A phenylalanine lies at the heart of this site, on a stretch of strand that runs beside the target's last helix. The target is a nicotinamide-nucleotide amidohydrolase family protein from an Actinomycetota bacterium, and the binder is a nanobody, numbered sequentially along its chain. Every structure and every effect on binding described here is computed, not measured.

Target: MTEPSVATALIDSLRQSGLKLAVAESLTGGQVAAAIVDVPGASDVFLGGVVAYATAAKTGMLGLSPALLESRGAVDADVAAEMARSCAERFATSCGVSKDRVLGLSSTGVAGPASQDGKPAGTVYVAACLGESIQVLDFHFEGDRNQVREQATQSALGLAVSLLRQL

Starting nanobody: QVQLAESGGGLVQPGGSLRLSCSASGGSGEIILMGWYRQAPGKQRELVASIIPTDFEITNYADSVKGRFTISRDNVEKRVYLEMNNLKPEDTAVYYCNARRNLRHYWGQGTQVTVSS

Structure prediction before any mutation:
Amino acid sequence: MTEPSVATALIDSLRQSGLKLAVAESLTGGQVAAAIVDVPGASDVFLGGVVAYATAAKTGMLGLSPALLESRGAVDADVAAEMARSCAERFATSCGVSKDRVLGLSSTGVAGPASQDGKPAGTVYVAACLGESIQVLDFHFEGDRNQVREQATQSALGLAVSLLRQL
Amino acid sequence: QVQLAESGGGLVQPGGSLRLSCSASGGSGEIILMGWYRQAPGKQRELVASIIPTDFEITNYADSVKGRFTISRDNVEKRVYLEMNNLKPEDTAVYYCNARRNLRHYWGQGTQVTVSS
Repeated sequence: MTEPSVATALIDSLRQSGLKLAVAESLTGGQVAAAIVDVPGASDVFLGGVVAYATAAKTGMLGLSPALLESRGAVDADVAAEMARSCAERFATSCGVSKDRVLGLSSTGVAGPASQDGKPAGTVYVAACLGESIQVLDFHFEGDRNQVREQATQSALGLAVSLLRQL
Repeated sequence: QVQLAESGGGLVQPGGSLRLSCSASGGSGEIILMGWYRQAPGKQRELVASIIPTDFEITNYADSVKGRFTISRDNVEKRVYLEMNNLKPEDTAVYYCNARRNLRHYWGQGTQVTVSS
């Protein structure tokens, strides 16, 4: 027998807690959302996601402060936190769900091979937000572009499960 | 504050094995990532392995240790292990346990690993 995936565990935990999920992705390009949707029954909890890949899209689609993005760049801990918070709020509003019941999950970083904004390839932030609780992790992953994106995806999902265990 | 206690370092011959252990105690809130860093003389501290403490053991390894080192944890006791196999002279360093709560790092005192004939 194969072990259940981290995505399956996340979906089960959200369902048991009566919570919903929204994701905001940059470097992972939709891989977090795809991993979630791979799980049968994901629609019970998954509201959707946004791939805000361009820096300007973080303002336009997620409402992040232009001043924050200008001063910190797109690959930053506070940007990751705001992406998670904003996507939770926006999907809660759009789907008619209390914002305190939506876990927001985000990823931003440099997949490579080139550096970005003075940060080397492999620099990644993932964040999770539920109500007033916000957790951010920073990583420096090794590997090629797709390996960095895969590690970021798994780490984002792992962070979400870890946050739920604190409830 | 989170407090980390390391054990298991020592002297071993090339090709040998060691197991490092680290326990975490104290502090408020949950530790969301644990891992091991190492620092060789004259070099900067570098990540060796990390683990997000879930039932699925989401792990990351430095390329230089993949296939030889395994990080694992004990969910109940907030303890992590580093199994080090096929040790090489290049693995000689002080190994530090690390814990993360949000972006805040907590460090152990370090344990010396020496790989020499």

The binder's CDR1 and CDR3 meet the target strand around L137, D138 and F139, while CDR2 lies along the last helix and reaches the N-terminus. All mutations are in the binder, and the starting design is the first running best.

## Mutant 1: R100I

R100I is predicted to weaken binding sharply. In CDR3, R100 rests against target L137 and forms a salt bridge with D138. Isoleucine has neither the charge nor the reach, a likely reason why the mutant finds no reliable placement on the target.

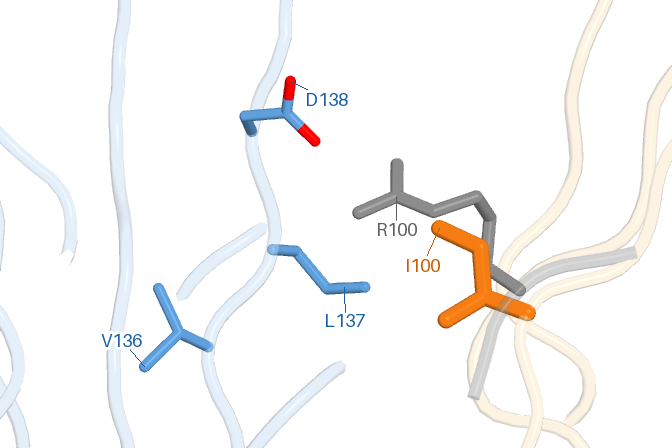
R100I near target V136, L137 and D138, with the mutant laid onto the earlier pose; old side chains are gray, new ones orange and target residues blue. Here and below, any dashes link polar atoms that lie close in one sampled model; the text follows the consensus of the predictions, so the two can differ.

## Mutant 2: L33P+R100N

With L33P+R100N in place, the target is predicted to be engaged far worse than by the running best, and the pose is uncertain. Proline replaces the CDR1 leucine that touches target F139, and neutral asparagine cannot form the D138 salt bridge. Either could be responsible.

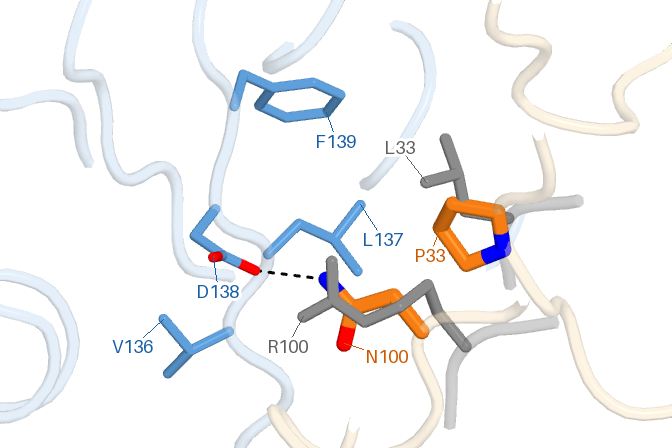
R100N and L33P beside target V136, L137, D138 and F139.

## Mutant 3: I52N+F56W

Think of I52N+F56W as a large downgrade to predicted binding. In CDR2, I52 sits against target S155 and G158, and F56 covers P4, S5, V6 and A9. No dependable pose emerges, perhaps because asparagine is too polar for the helix face or tryptophan too bulky for the N-terminal patch.

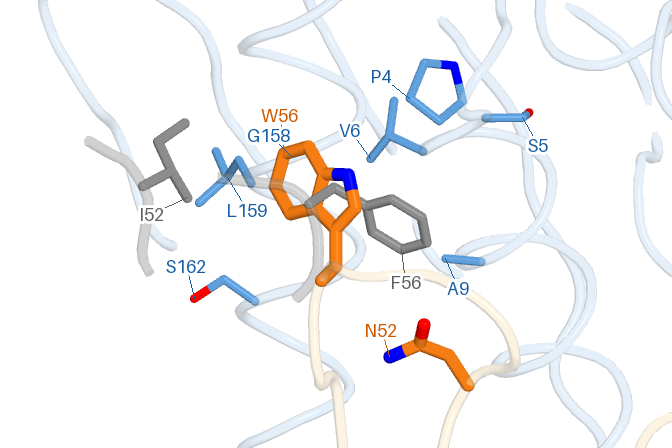
F56W and I52N with target P4, S5, V6, A9, G158, L159 and S162.

## Mutant 4: I52F+P53A+R100W

In the calculation, I52F+P53A+R100W appears to compromise binding severely, leaving the binder without a settled position. P53 has no steady target contact to lose, but the other mutations put rings in place of the isoleucine on the helix and the arginine at target D138. The lost charge alone might suffice.

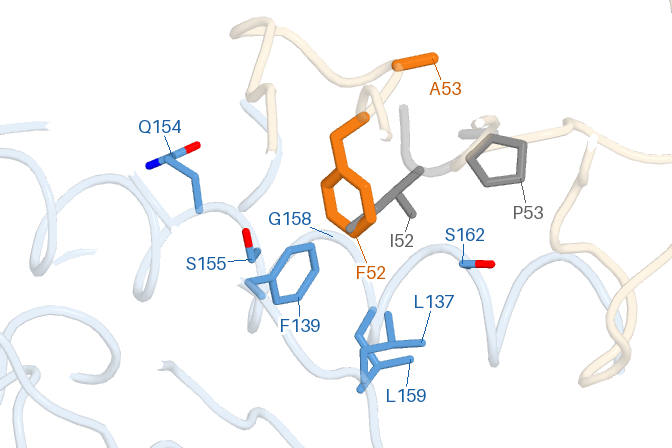
I52F and P53A near target L137, F139, Q154, S155, G158, L159 and S162.

## Mutant 5: F56V

F56V improves predicted binding and becomes the running best. Where phenylalanine spreads over target P4, S5, V6 and A9, valine keeps hydrophobic contact with V6. The smaller footprint does not explain the gain, but the ring is evidently dispensable here.

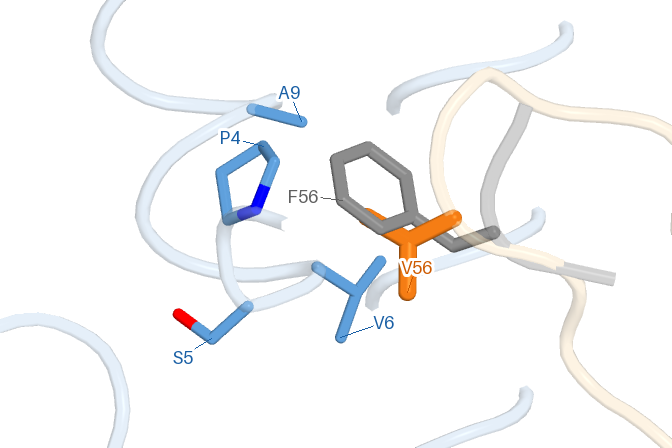
F56V against target P4, S5, V6 and A9.

## Mutant 6: D55Q

With D55Q in place, the modelled binder engages the target worse than the running best does. D55 in CDR2 forms a salt bridge with R165 on the target's last helix. Glutamine only grazes R165 and nearby residues, which suggests that polarity cannot stand in for negative charge. D55 stays.

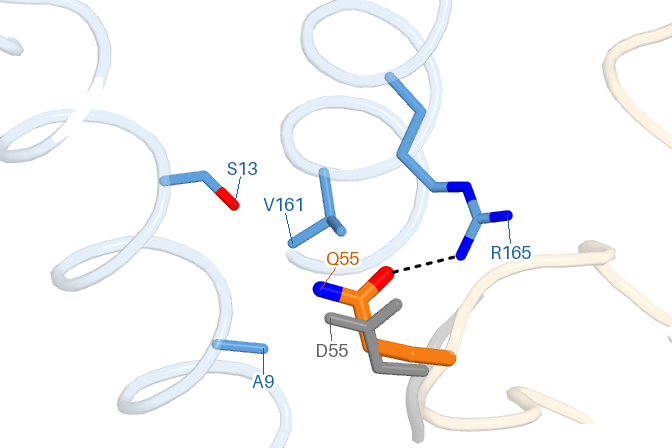
D55Q with target A9, S13, V161 and R165.

## Mutant 7: G29F+V56F+L103A

Think of G29F+V56F+L103A as a major predicted downgrade, with no trustworthy pose. G29 in CDR1 only brushes target Q166, while L103 in CDR3 lies across V136, L137 and D138. Since the starting design accommodates F56, suspicion falls more on the lost glycine flexibility or the shortened leucine.

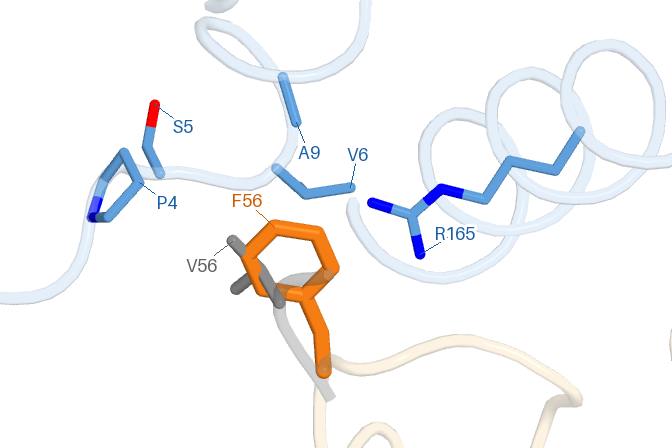
V56F near target P4, S5, V6, A9 and R165.

## Mutant 8: I31L+R100Y+L103I

As modelled, I31L+R100Y+L103I appears to compromise binding badly, and the complex is poorly defined. I31 scarcely reaches target Q166, and L103I reshapes a side chain lying on the strand. Tyrosine replaces an arginine that holds target D138 by both a salt bridge and a hydrogen bond to its backbone. That is the likeliest cause, though it is not isolated.

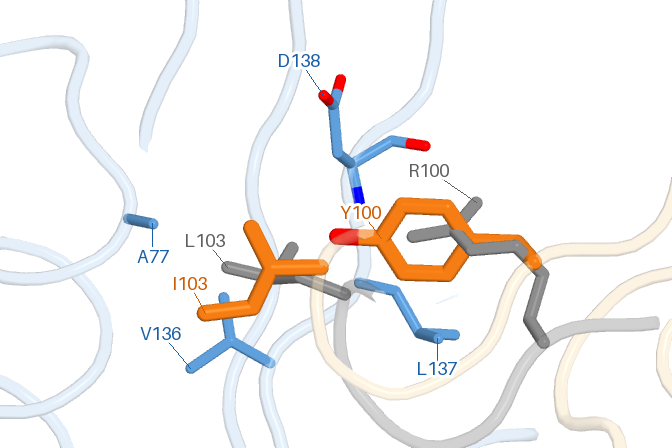
R100Y and L103I beside target A77, V136, L137 and D138.

## Mutant 9: D55E+N102S

D55E+N102S improves predicted binding, and both mutations are carried forward. Glutamate keeps the salt bridge with target R165. In CDR3, serine preserves asparagine's hydrogen bond to the backbone of target V136 and adds contact with Q135. The shares of credit are unknown, but glutamate is about as long as glutamine, so D55Q probably suffers from lost charge rather than added length.

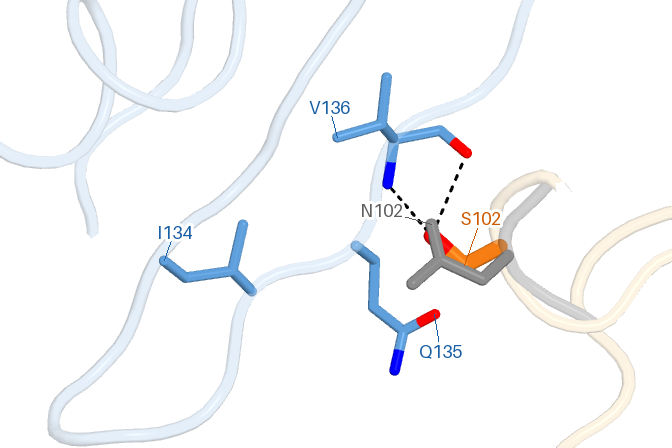
N102S beside target I134, Q135 and V136.

## Mutant 10: T54V+R100V

With T54V+R100V in place, predicted engagement is far worse than for the running best, and no convincing pose forms. T54 lies on target V161 and S162, and valine keeps its shape without the hydroxyl. R100V removes the charge facing D138, which could mask any effect at position 54.

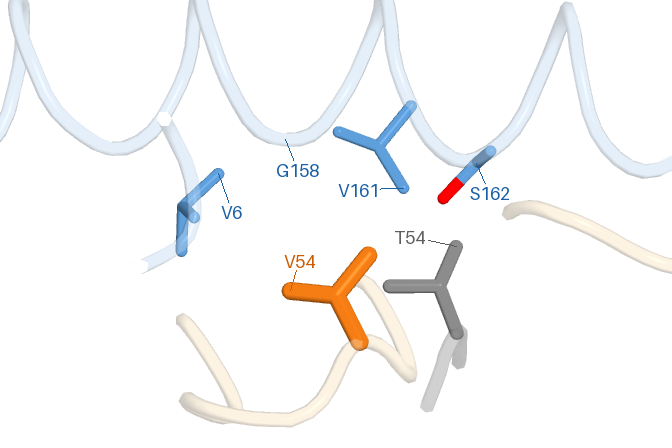
T54V near target V6, G158, V161 and S162.

## Mutant 11: E30P+I32L+V56F

Think of E30P+I32L+V56F as an upgrade to predicted binding; it is the new running best. P30 settles against target Q166, which glutamate only skims. L32 keeps isoleucine's contacts with target Q135, L137 and S162 and also reaches L159 and L163, plausibly filling the hydrophobic groove between strand and helix better.

F56 touches target A9 where valine touches P4, and both meet S5 and V6. R100 loses its L137 contact and its hydrogen bond to the D138 backbone, but keeps the salt bridge. The gain belongs to the set and does not show that phenylalanine beats valine.

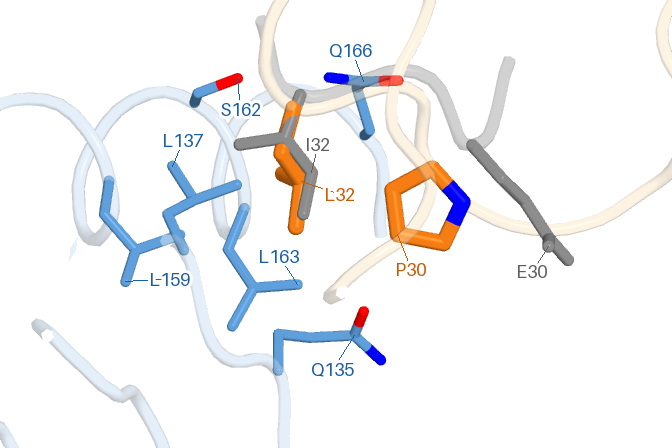
I32L and E30P with target Q135, L137, L159, S162, L163 and Q166.

## Mutant 12: P53M+R101N

In the prediction, P53M+R101N appears to boost binding, and both mutations are kept. P53 makes only glancing contact with target S162 and Q166, whereas M53 hydrogen-bonds to S162 through its backbone. Removing proline frees a backbone NH and may let CDR2 reseat. Position 101 hardly touches target Q135 before or after.

Elsewhere, binder I52 gains contact with F139 and T54 with G158, and framework N60 bonds to the backbone of target H140, while L103 leaves D138. Neither mutation is tested alone.

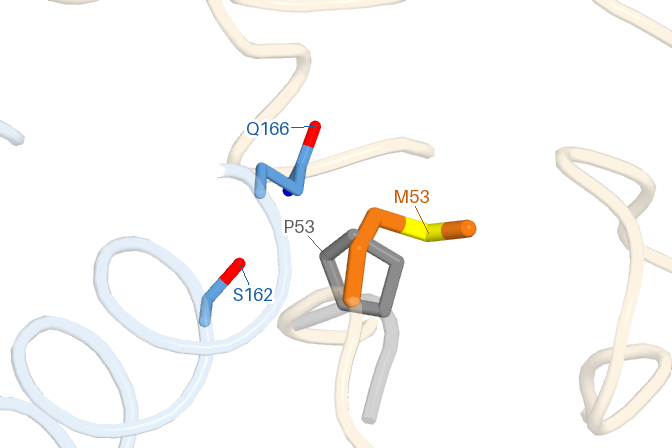
P53M near target S162 and Q166.

## Mutant 13: L32W+I52W

L32W+I52W greatly weakens predicted binding. W32 trades target L163 for Q166, and W52 adds L137 and L159 to isoleucine's contacts. Binder D63, R100 and L103 also gain contacts, but the backbone hydrogen bonds from I31 to target Q166 and from M53 to S162 disappear, as does T54's contact with G158. The rings probably crowd the groove and lift the loops off the helix.

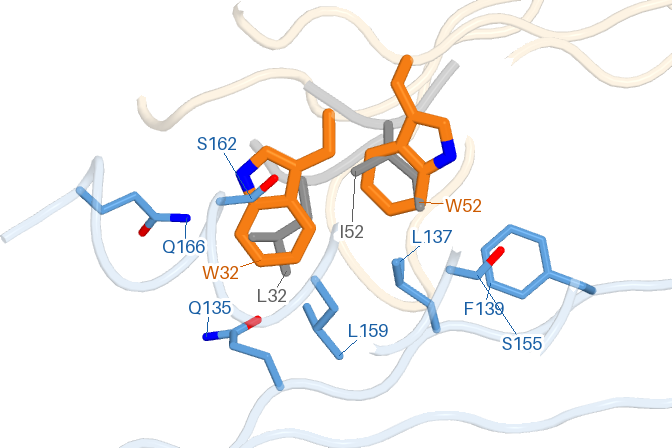
L32W and I52W among target Q135, L137, F139, S155, L159, S162 and Q166.

## Mutant 14: L33F+I58V

With L33F+I58V in place, the target is expected to be engaged much worse than by the running best. L33 lies on target L137 and F139, and I58 in CDR2 rests on Q154. Phenylalanine may overfill its space or valine fall short, but without a credible pose the cause stays open.

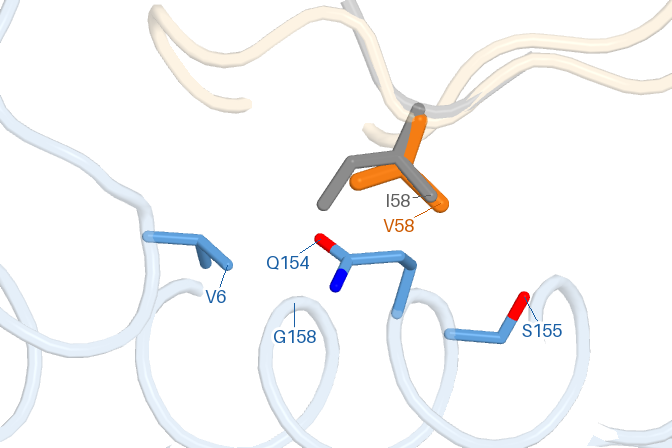
I58V with target V6, Q154, S155 and G158.

## Mutant 15: S102W+L103W

Think of S102W+L103W as a steep downgrade in computed binding. W102 touches target Q135 and L163 and bonds to Q135 through its backbone, but serine's bond to V136 is gone. W103 gives up target A77 and V136 and merely grazes Q135.

Binder N60 gains F139, yet L32 leaves L137, I52 leaves F139 and M53 loses its bond to S162. The added bulk seems to shift the whole interface.

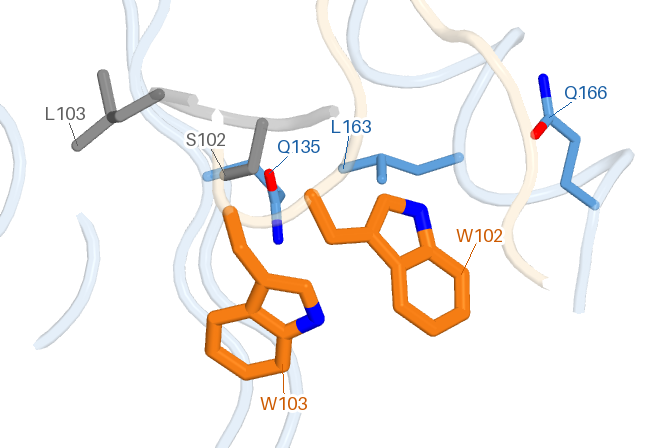
S102W and L103W near target Q135, L163 and Q166, with the old binder laid onto the new pose.

## Mutant 16: I31S

By the computed comparison, I31S appears to compromise binding. The backbone hydrogen bond to target Q166 survives, but neighbouring L32 loses L159 and L163, and T54 loses G158. Isoleucine may therefore matter by bracing CDR1 so that L32 stays in the groove. I31 is retained.

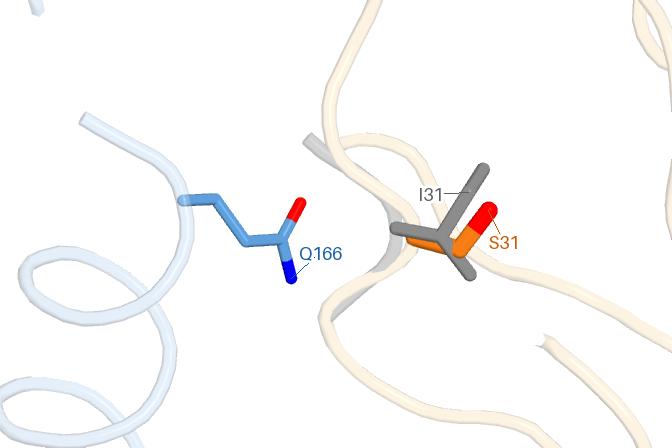
I31S beside target Q166.

## What the target wants

The overall best is mutant 12, which carries E30P+I32L+P53M+D55E+R101N+N102S relative to the start. It is predicted to bind far better than the starting design, with a confidently modelled interface.

Final nanobody: QVQLAESGGGLVQPGGSLRLSCSASGGSGPILLMGWYRQAPGKQRELVASIIMTEFEITNYADSVKGRFTISRDNVEKRVYLEMNNLKPEDTAVYYCNARNSLRHYWGQGTQVTVSS

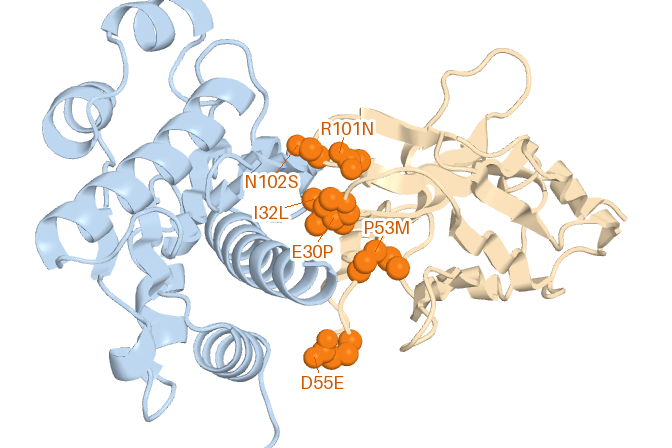
The whole final complex, with the target pale blue, the binder pale orange and side chains that differ from the start as orange spheres.

The predictions favor charged partners on both flanks of the site: arginine at binder position 100 for target D138, and an acid at 55 for target R165. Each is supported by a single mutation, and every mutant lacking R100 fares far worse.

Between them, the favored design sets medium aliphatic side chains, L32, L33 and I52, against target L137, F139, L159, L163 and the helix face at G158. Backbone hydrogen bonds from binder I31 and M53 hold target Q166 and S162, and isoleucine is preferred to serine at 31. Along the strand, a small polar residue at 102 bonds to the backbone of target V136, with L103 alongside. Position 56 can be valine or phenylalanine against target V6.

The predictions argue against neutralizing either salt bridge and against aromatic bulk in the groove or at 102 and 103, although those rings are only tested in combination with other changes.